The target was a bacterial transposase, possibly a single domain of it.

Target sequence: MIASGVVVYVSCQPVDFRKGAASLMALVRDGGLDPFNGALYVFRSKRADRIRIVWWDGSGVCLYSKTLEDQGFCWPGISTARIRLDHSQLMALLAGMDWKKIRPAKVRRPLLTG

Starting minibinder sequence: SPPPRIEYREYLNGRPVGTTRVASLEEALQVARRYLRYVNEIEHDADGSLTFTDRAGNVLRLERA

In silico complex, binder last:
């Protein structure tokens, strides 16, 4: 399960999803970030219809993959940039929704209530 | 109203082992943990089917019924 309250980074450059979780973590390290700090590292496929999230959970590398059937995720524009999302923005992205319409909260609140 | 429950056929390492009805990824993960100790990989297919893999390489697939 994808945790709330952790830092989320989205890479805006598509990657080849034939790469496994270890290769994606190497991209995090090569990009100058710590793959083992517990942050969620989000990647997109070239066609935008697949998402992968990799993270270190304290004992191993974890991978979540999702594919949308008839649409792509609402990604930021393709670039070499990495952007930060909060938890509600990530949940909107994962649902295939426009995460840019979700304002970041000024006070941290659990998104999964009830 | 609660989200609808989705019926899945359960396959452990390709062998049918049962069926289940779940309403969320969290419930599906609890089903997977009946067979798998440390789930480190989750795949959510376009057709709604789910695949869970543990560290030892065991695979539980929940295939849409």

All complexes described here were modeled, and every binding outcome is a prediction drawn from those models rather than a measurement.

Trial 1, L25I+I42F, left predicted affinity about the same. Binder Ile42, in the third strand, had hydrogen-bonded backbone to backbone with target Leu63 and Ser65 and rested against Tyr64. Phe42 kept all this and also reached target Met1 and Trp55. In the binder's helix, Ile25 met target Met1, whereas Leu25 had grazed Tyr64. Binder His44 lost its hydrogen bond to target Tyr64, perhaps offsetting the extra packing. The starting design remained the running best.

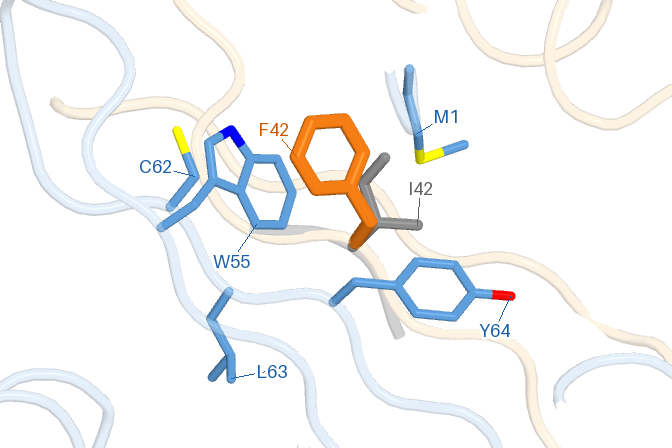
I42F beside target Met1, Trp55, Leu63 and Tyr64, with the old side chain gray, the new one orange and target residues blue. Throughout, dashed lines are the polar contacts of just the one model drawn; some don't hold up in repeat predictions, and the text doesn't count them.

In trial 2, E26Y was predicted to bind worse and was dropped. Neither glutamate nor tyrosine at this helix position touched the target consistently, so the contacts did not explain the loss.

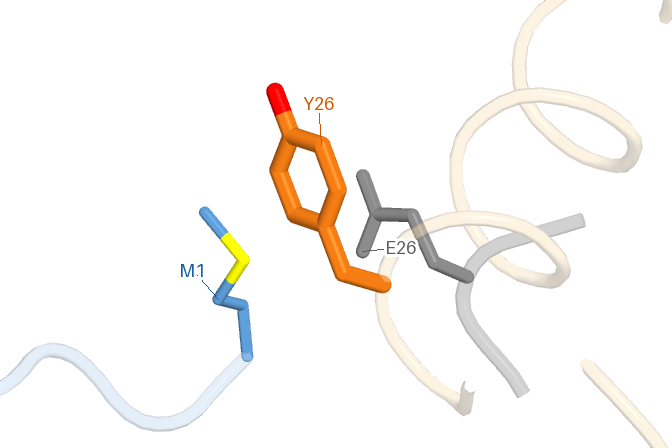
E26Y near target Met1.

Trial 3, R5L+V39A+N40M, greatly increased predicted affinity and became the running best. Binder position 5 stayed clear of the target, and Met40 kept the backbone bond that Asn40 had made with target Leu63. In the loop preceding that strand, binder Ala39 settled against target Gly60, where Val39 had had no steady partner. The binder shifted: its Arg33 formed a salt bridge with target Asp57 and its Ile42 reached target Trp55, while its His44 lost a backbone bond to target Thr67. The smaller alanine may have allowed a closer approach, but no swap was tested alone.

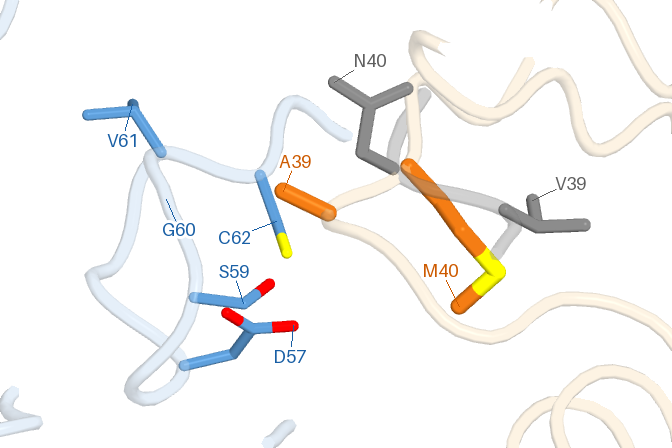
V39A and N40M with target Asp57, Ser59, Gly60, Val61 and Cys62.

Trial 4 combined L25N+E41W+R55K and was predicted to bind far worse. Binder Leu25 had lain against target Ile2 and Tyr64, binder Glu41 against target Leu63, and binder Arg55 had brushed target Ser59. The variant could not be placed reliably. A polar asparagine in a hydrophobic contact or a bulky tryptophan on the pairing strand could have been responsible.

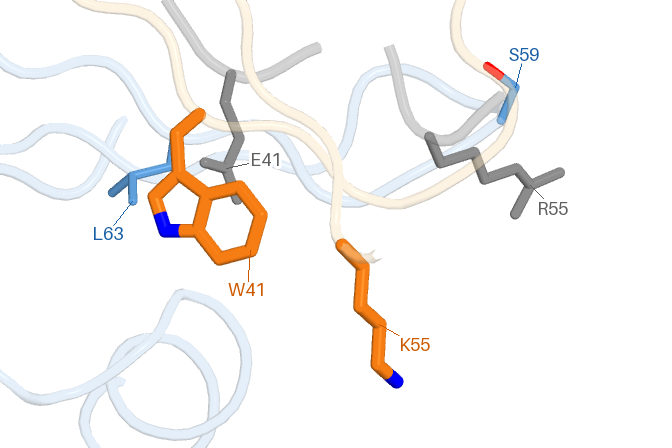
E41W and R55K with target Ser59 and Leu63.

With R33D+A39H+H44D, trial 5 sharply decreased predicted affinity. No dependable binding mode emerged, so only the old contacts offered clues. Aspartate at binder position 33 put a negative charge where arginine had paired with target Asp57. Histidine added bulk where binder Ala39 had met target Gly60, and the binder lost the His44 ring that had lain against target Tyr64 and Lys66.

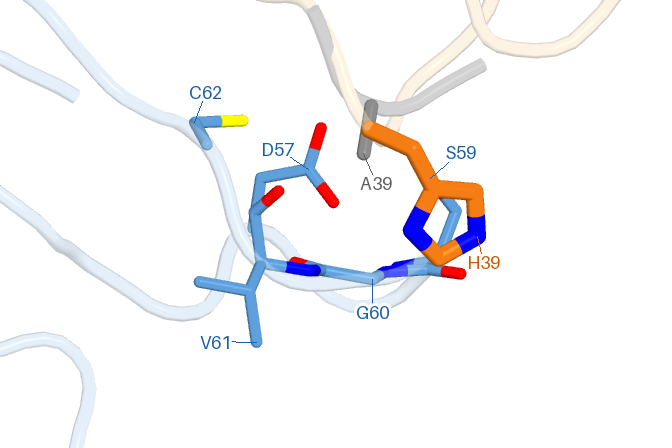
A39H overlaid on the earlier design's pose, near target Asp57, Ser59, Gly60 and Val61.

In trial 6, E26I+E43H+H44D was predicted to diminish binding greatly. Binder Asp44 preserved the histidine's contacts, including the hydrogen bond to target Tyr64, and added a salt bridge with Lys66. Binder His43, however, only skimmed target Ser65, which Glu43 had pressed against, and binder Ile26 touched target Ala3 and Val6 instead of Ile2 and Ala3. The new bridge may have been worth little, since exposed charge pairs compete with water.

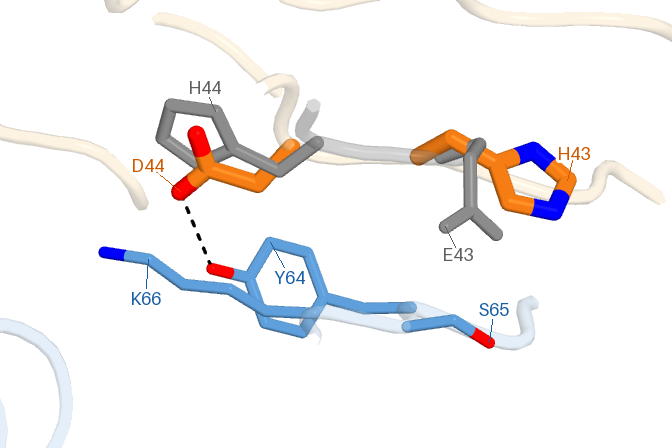
H44D and E43H with target Tyr64, Ser65 and Lys66.

Trial 7, A39V+H44P, gave a steep fall in predicted affinity. The model found no trustworthy placement. Proline lacks an amide hydrogen and fits poorly in a strand, so it probably disturbed the backbone pairing of binder position 44 with target Ser65, besides removing the histidine's bond to target Tyr64. Valine also restored bulk where binder Ala39 had met target Gly60.

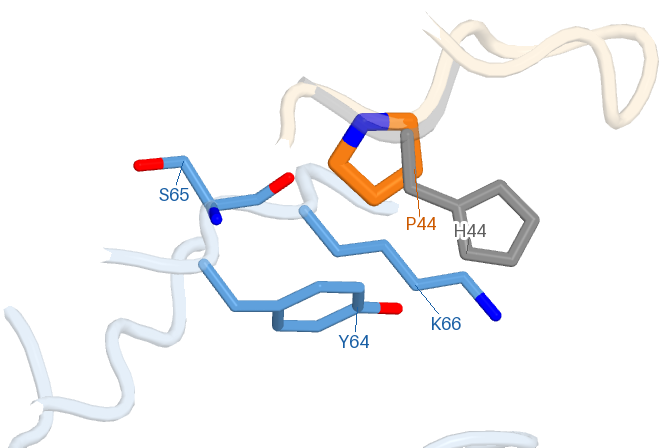
H44P overlaid on the earlier design's pose, with target Tyr64, Ser65 and Lys66.

The I42M+E43Y variant of trial 8 was predicted to bind much worse. Binder Ile42 had nestled against target Trp55 and Tyr64, and binder Glu43 against target Ser65. With both replaced, the pose became uncertain. Flexible methionine favors strands less than isoleucine does, though the tyrosine could equally have been the cause.

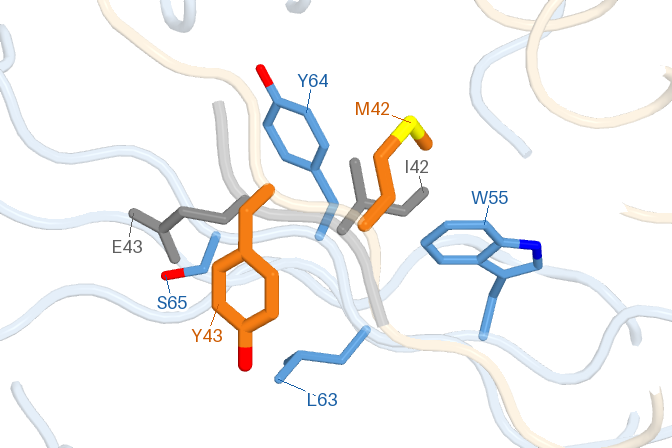
I42M and E43Y with target Trp55, Leu63, Tyr64 and Ser65.

Trial 9 tested E41D+I42V, and predicted affinity decreased markedly. Each swap shortened a binder side chain by a carbon. Asp41 still touched target Leu63, and Val42 kept the backbone bonds and the contact with target Tyr64 but no longer reached Trp55. Thinner packing and aspartate's weak preference for strands may both have contributed.

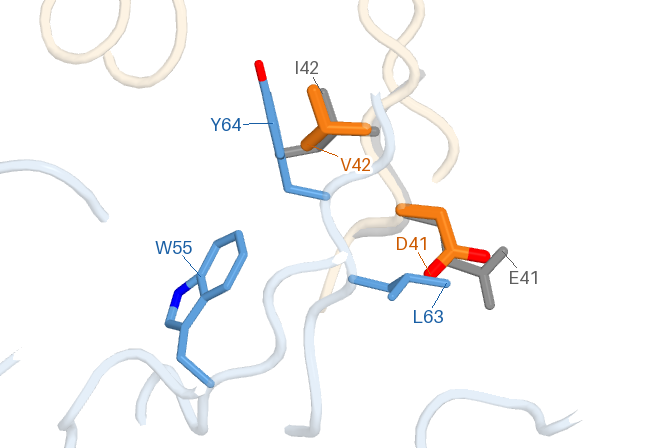
I42V and E41D with target Trp55, Leu63 and Tyr64.

In trial 10, P16L+A65Q was predicted to boost binding and became the running best. Neither binder position, in the second strand and at the C-terminus respectively, had a steady target contact before or after. Binder Arg55 gained a hydrogen bond to the backbone of target Ser59. Any benefit was presumably indirect, perhaps because leucine suited the strand better than proline.

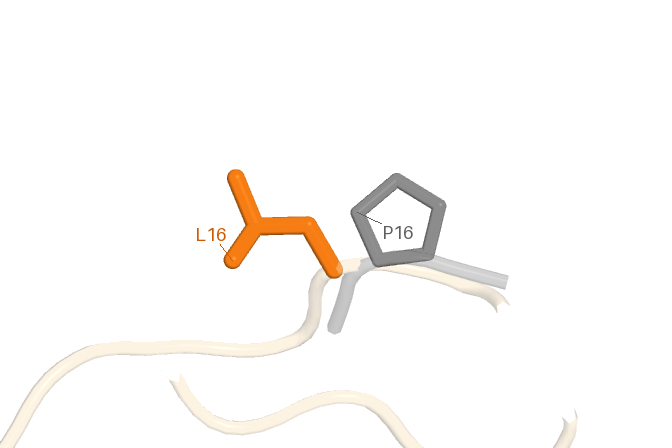
P16L, with no target residue close enough to be drawn.

Trial 11, A39R+E41K, strongly decreased predicted affinity. Binder Ala39 had sat against target Gly60, its backbone bonded to target Ser59, and binder Glu41 had leaned on target Leu63. The variant had no reliable docked position. Arginine may have been too large for the loop, and the added positive charge may also have been unwelcome.

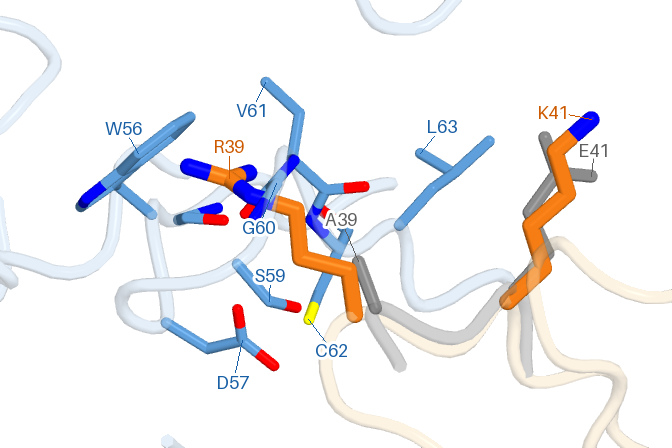
A39R and E41K overlaid on the earlier design's pose, with target Asp57, Ser59, Gly60 and Leu63.

Trial 12, A39D, was predicted to bind better and was carried forward as the running best. In place of alanine's contacts with target Ser59 and Gly60, binder Asp39 lay against target Val61 and hydrogen-bonded to its backbone. Binder Met40 gained a backbone bond to that same valine, extending the strand pairing. A short carboxylate is well suited to accepting a bond from an exposed backbone amide, which probably anchored this end.

The packing rearranged as well. Binder Leu29 took over from Ile42 against target Trp55, binder Glu26 met target Ile2 as Leu25 left it, and binder Arg55 lost its bond to target Ser59.

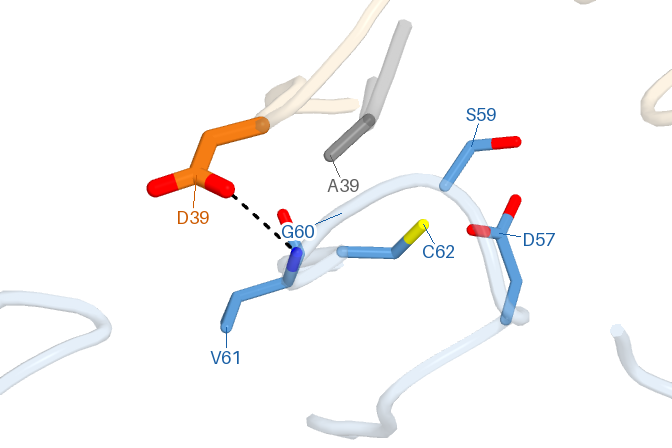
A39D with target Asp57, Ser59, Gly60, Val61 and Cys62.

For R33K+E43Y in trial 13, predicted affinity decreased substantially. Binder Lys33 kept the salt bridge with target Asp57, Tyr43 still touched target Ser65, and Tyr38 gained contacts with target Asp57 and Ser59, including a hydrogen bond to the aspartate. But binder Leu29 came off target Trp55, and Met40 off target Cys62. That nonpolar packing may have mattered more than the new polar contacts.

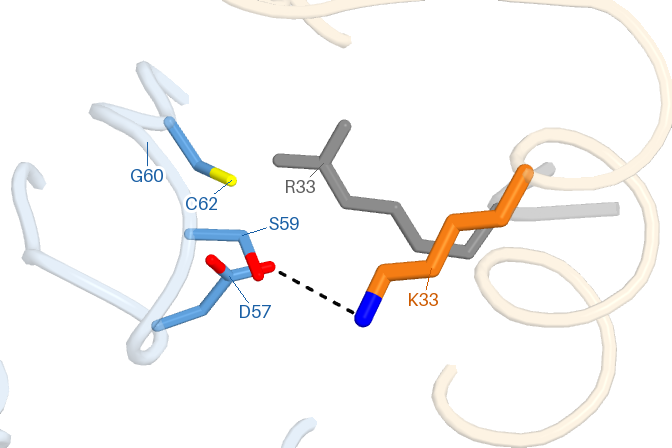
R33K with target Asp57, Ser59, Gly60 and Cys62.

Trial 14, E26L+I42F, was predicted to bind considerably worse. Binder Leu26 kept target Ile2 but lost Ala3. Binder Phe42 retained the backbone bonds and spread from target Tyr64 onto Trp55 and Leu63, while binder Met40 lost target Cys62 and His44 lost target Lys66. As in trial 1, the larger ring came with losses at binder His44, hinting that it displaced its neighbors, although it was never tested alone.

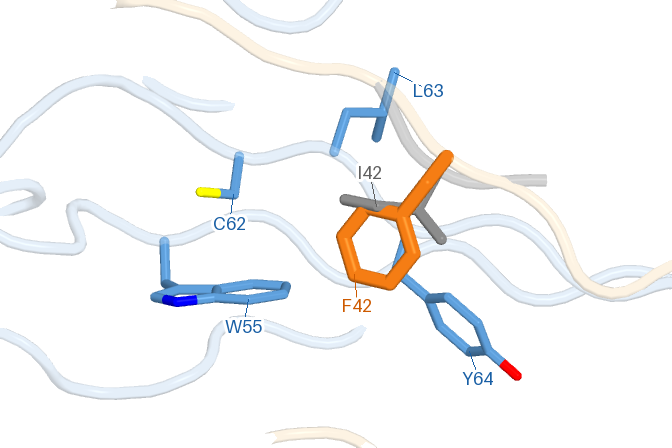
I42F with target Trp55, Cys62, Leu63 and Tyr64.

In trial 15, E26D+D39L+E43P was predicted to diminish binding severely. No credible pose remained. Leucine could not make binder Asp39's side-chain bond to target Val61, and proline at binder position 43, opposite target Ser65, probably distorted the pairing strand. Aspartate also shortened the binder Glu26 side chain that had reached target Ile2 and Ala3.

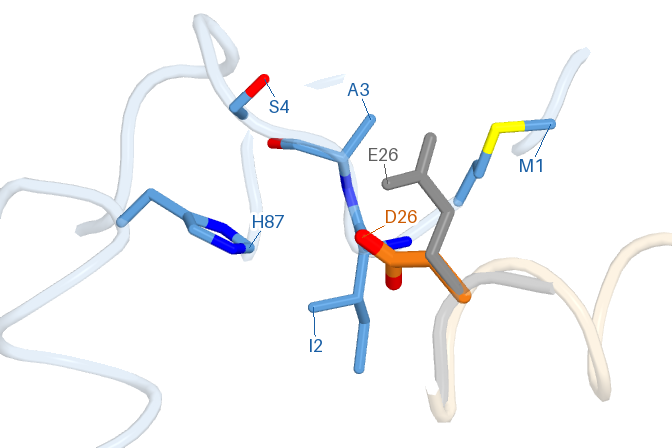
E26D overlaid on the earlier design's pose, near target Met1, Ile2 and Ala3.

Trial 16, S1G+D39V, brought a large decrease in predicted affinity. Binder position 1 stayed away from the target, and Val39 had no steady contact to replace aspartate's hold on target Val61. The binder shifted, its Glu26 leaving target Ile2 and Ala3 and its Leu29 leaving target Trp55. New contacts from binder Ile42 to target Met1, and from binder His44 and Ala46 to target Thr67, apparently did not compensate.

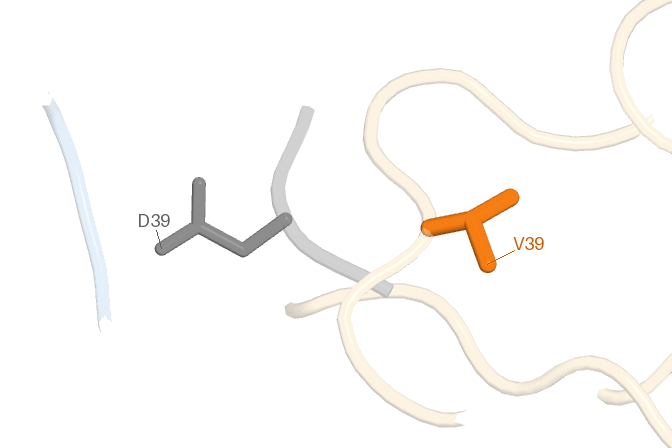
D39V, with the old binder overlaid on the new pose and no target residue close enough to be drawn.

With R33L+Y38N, trial 17 was predicted to bind far worse. The model could not settle on an arrangement. Leucine removed the charge through which binder Arg33 had paired with target Asp57, whereas binder Tyr38 had only grazed target Ser59 and Gly60. The lost bridge seemed the likelier cause, though the tyrosine may have supported the binder's own loop.

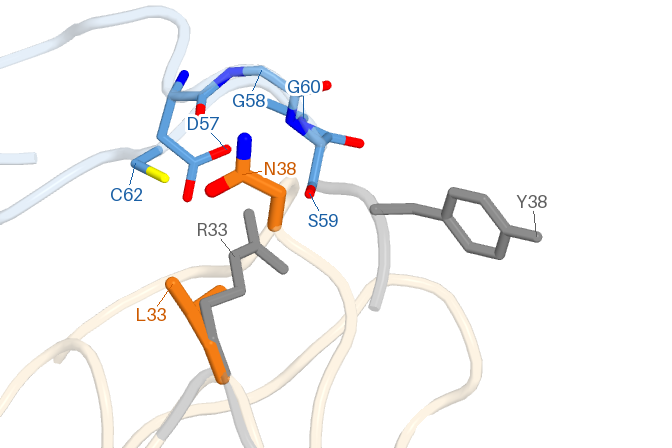
Y38N and R33L overlaid on the earlier design's pose, with target Asp57, Gly58, Ser59 and Gly60.

Trial 18, D39M, greatly decreased predicted affinity. Binder Met39 merely brushed target Val61 and Cys62, without aspartate's hydrogen bond. Binder Met40 lost both its backbone bond to target Val61 and its contact with Cys62, and binder Ile42 replaced Leu29 against target Trp55. This single swap supported the inference that Asp39 held the end of the strand pairing in place.

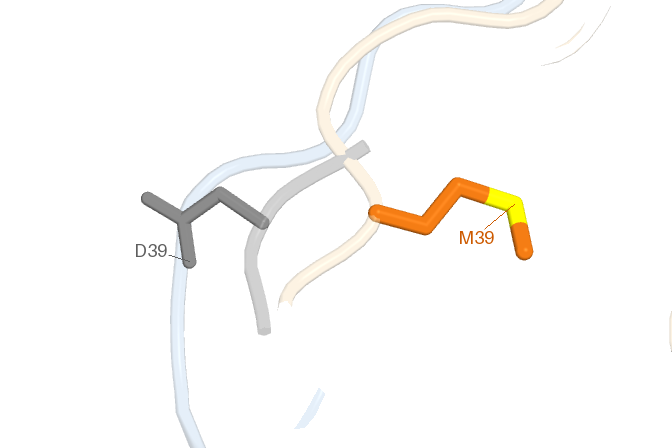
D39M, with the old binder overlaid on the new pose and no target residue close enough to be drawn.

The overall best was the design from trial 12, carrying R5L+P16L+V39D+N40M+A65Q. It was predicted to bind far better than the start, with a confidently modeled interface.

Final minibinder sequence: SPPPLIEYREYLNGRLVGTTRVASLEEALQVARRYLRYDMEIEHDADGSLTFTDRAGNVLRLERQ

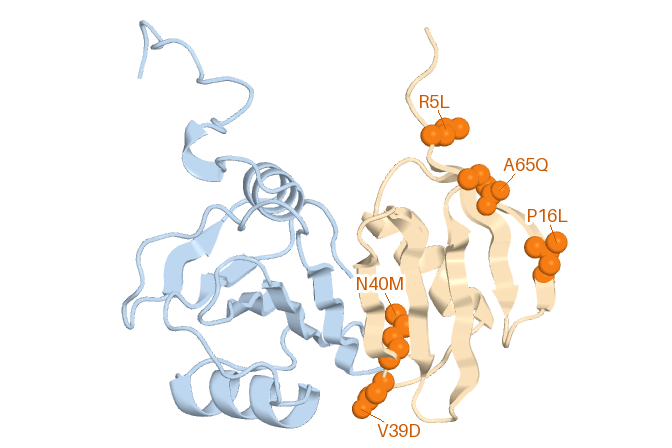
The whole final complex, with the target pale blue, the binder pale orange and the side chains that differ from the start as orange spheres.

The predictions favored a binder strand paired with target Val61, Leu63 and Ser65 through the backbones of binder Met40, Ile42 and His44. The clearest side-chain preference was at binder position 39, where a short hydrogen-bond acceptor, aspartate, engaged the backbone of target Val61. Alanine was the next best choice, and hydrophobic replacements for the aspartate fared much worse.

The other preferences rested on combined swaps and were less certain. Along the binder strand, the models favored Met40 against target Cys62, glutamates at 41 and 43 against target Leu63 and Ser65, a medium-sized hydrophobic Ile42 against target Tyr64, and His44 hydrogen-bonded to that tyrosine. From the binder helix, they favored leucines at 25 and 29 covering target Tyr64, Ile2 and Trp55, Glu26 beside target Ile2 and Ala3, and a positive Arg33 facing target Asp57. The things to avoid were proline in the pairing strand, bulk at position 39, loss of the charge at 33, and extra contacts gained at the expense of the packing against target Trp55 and Cys62.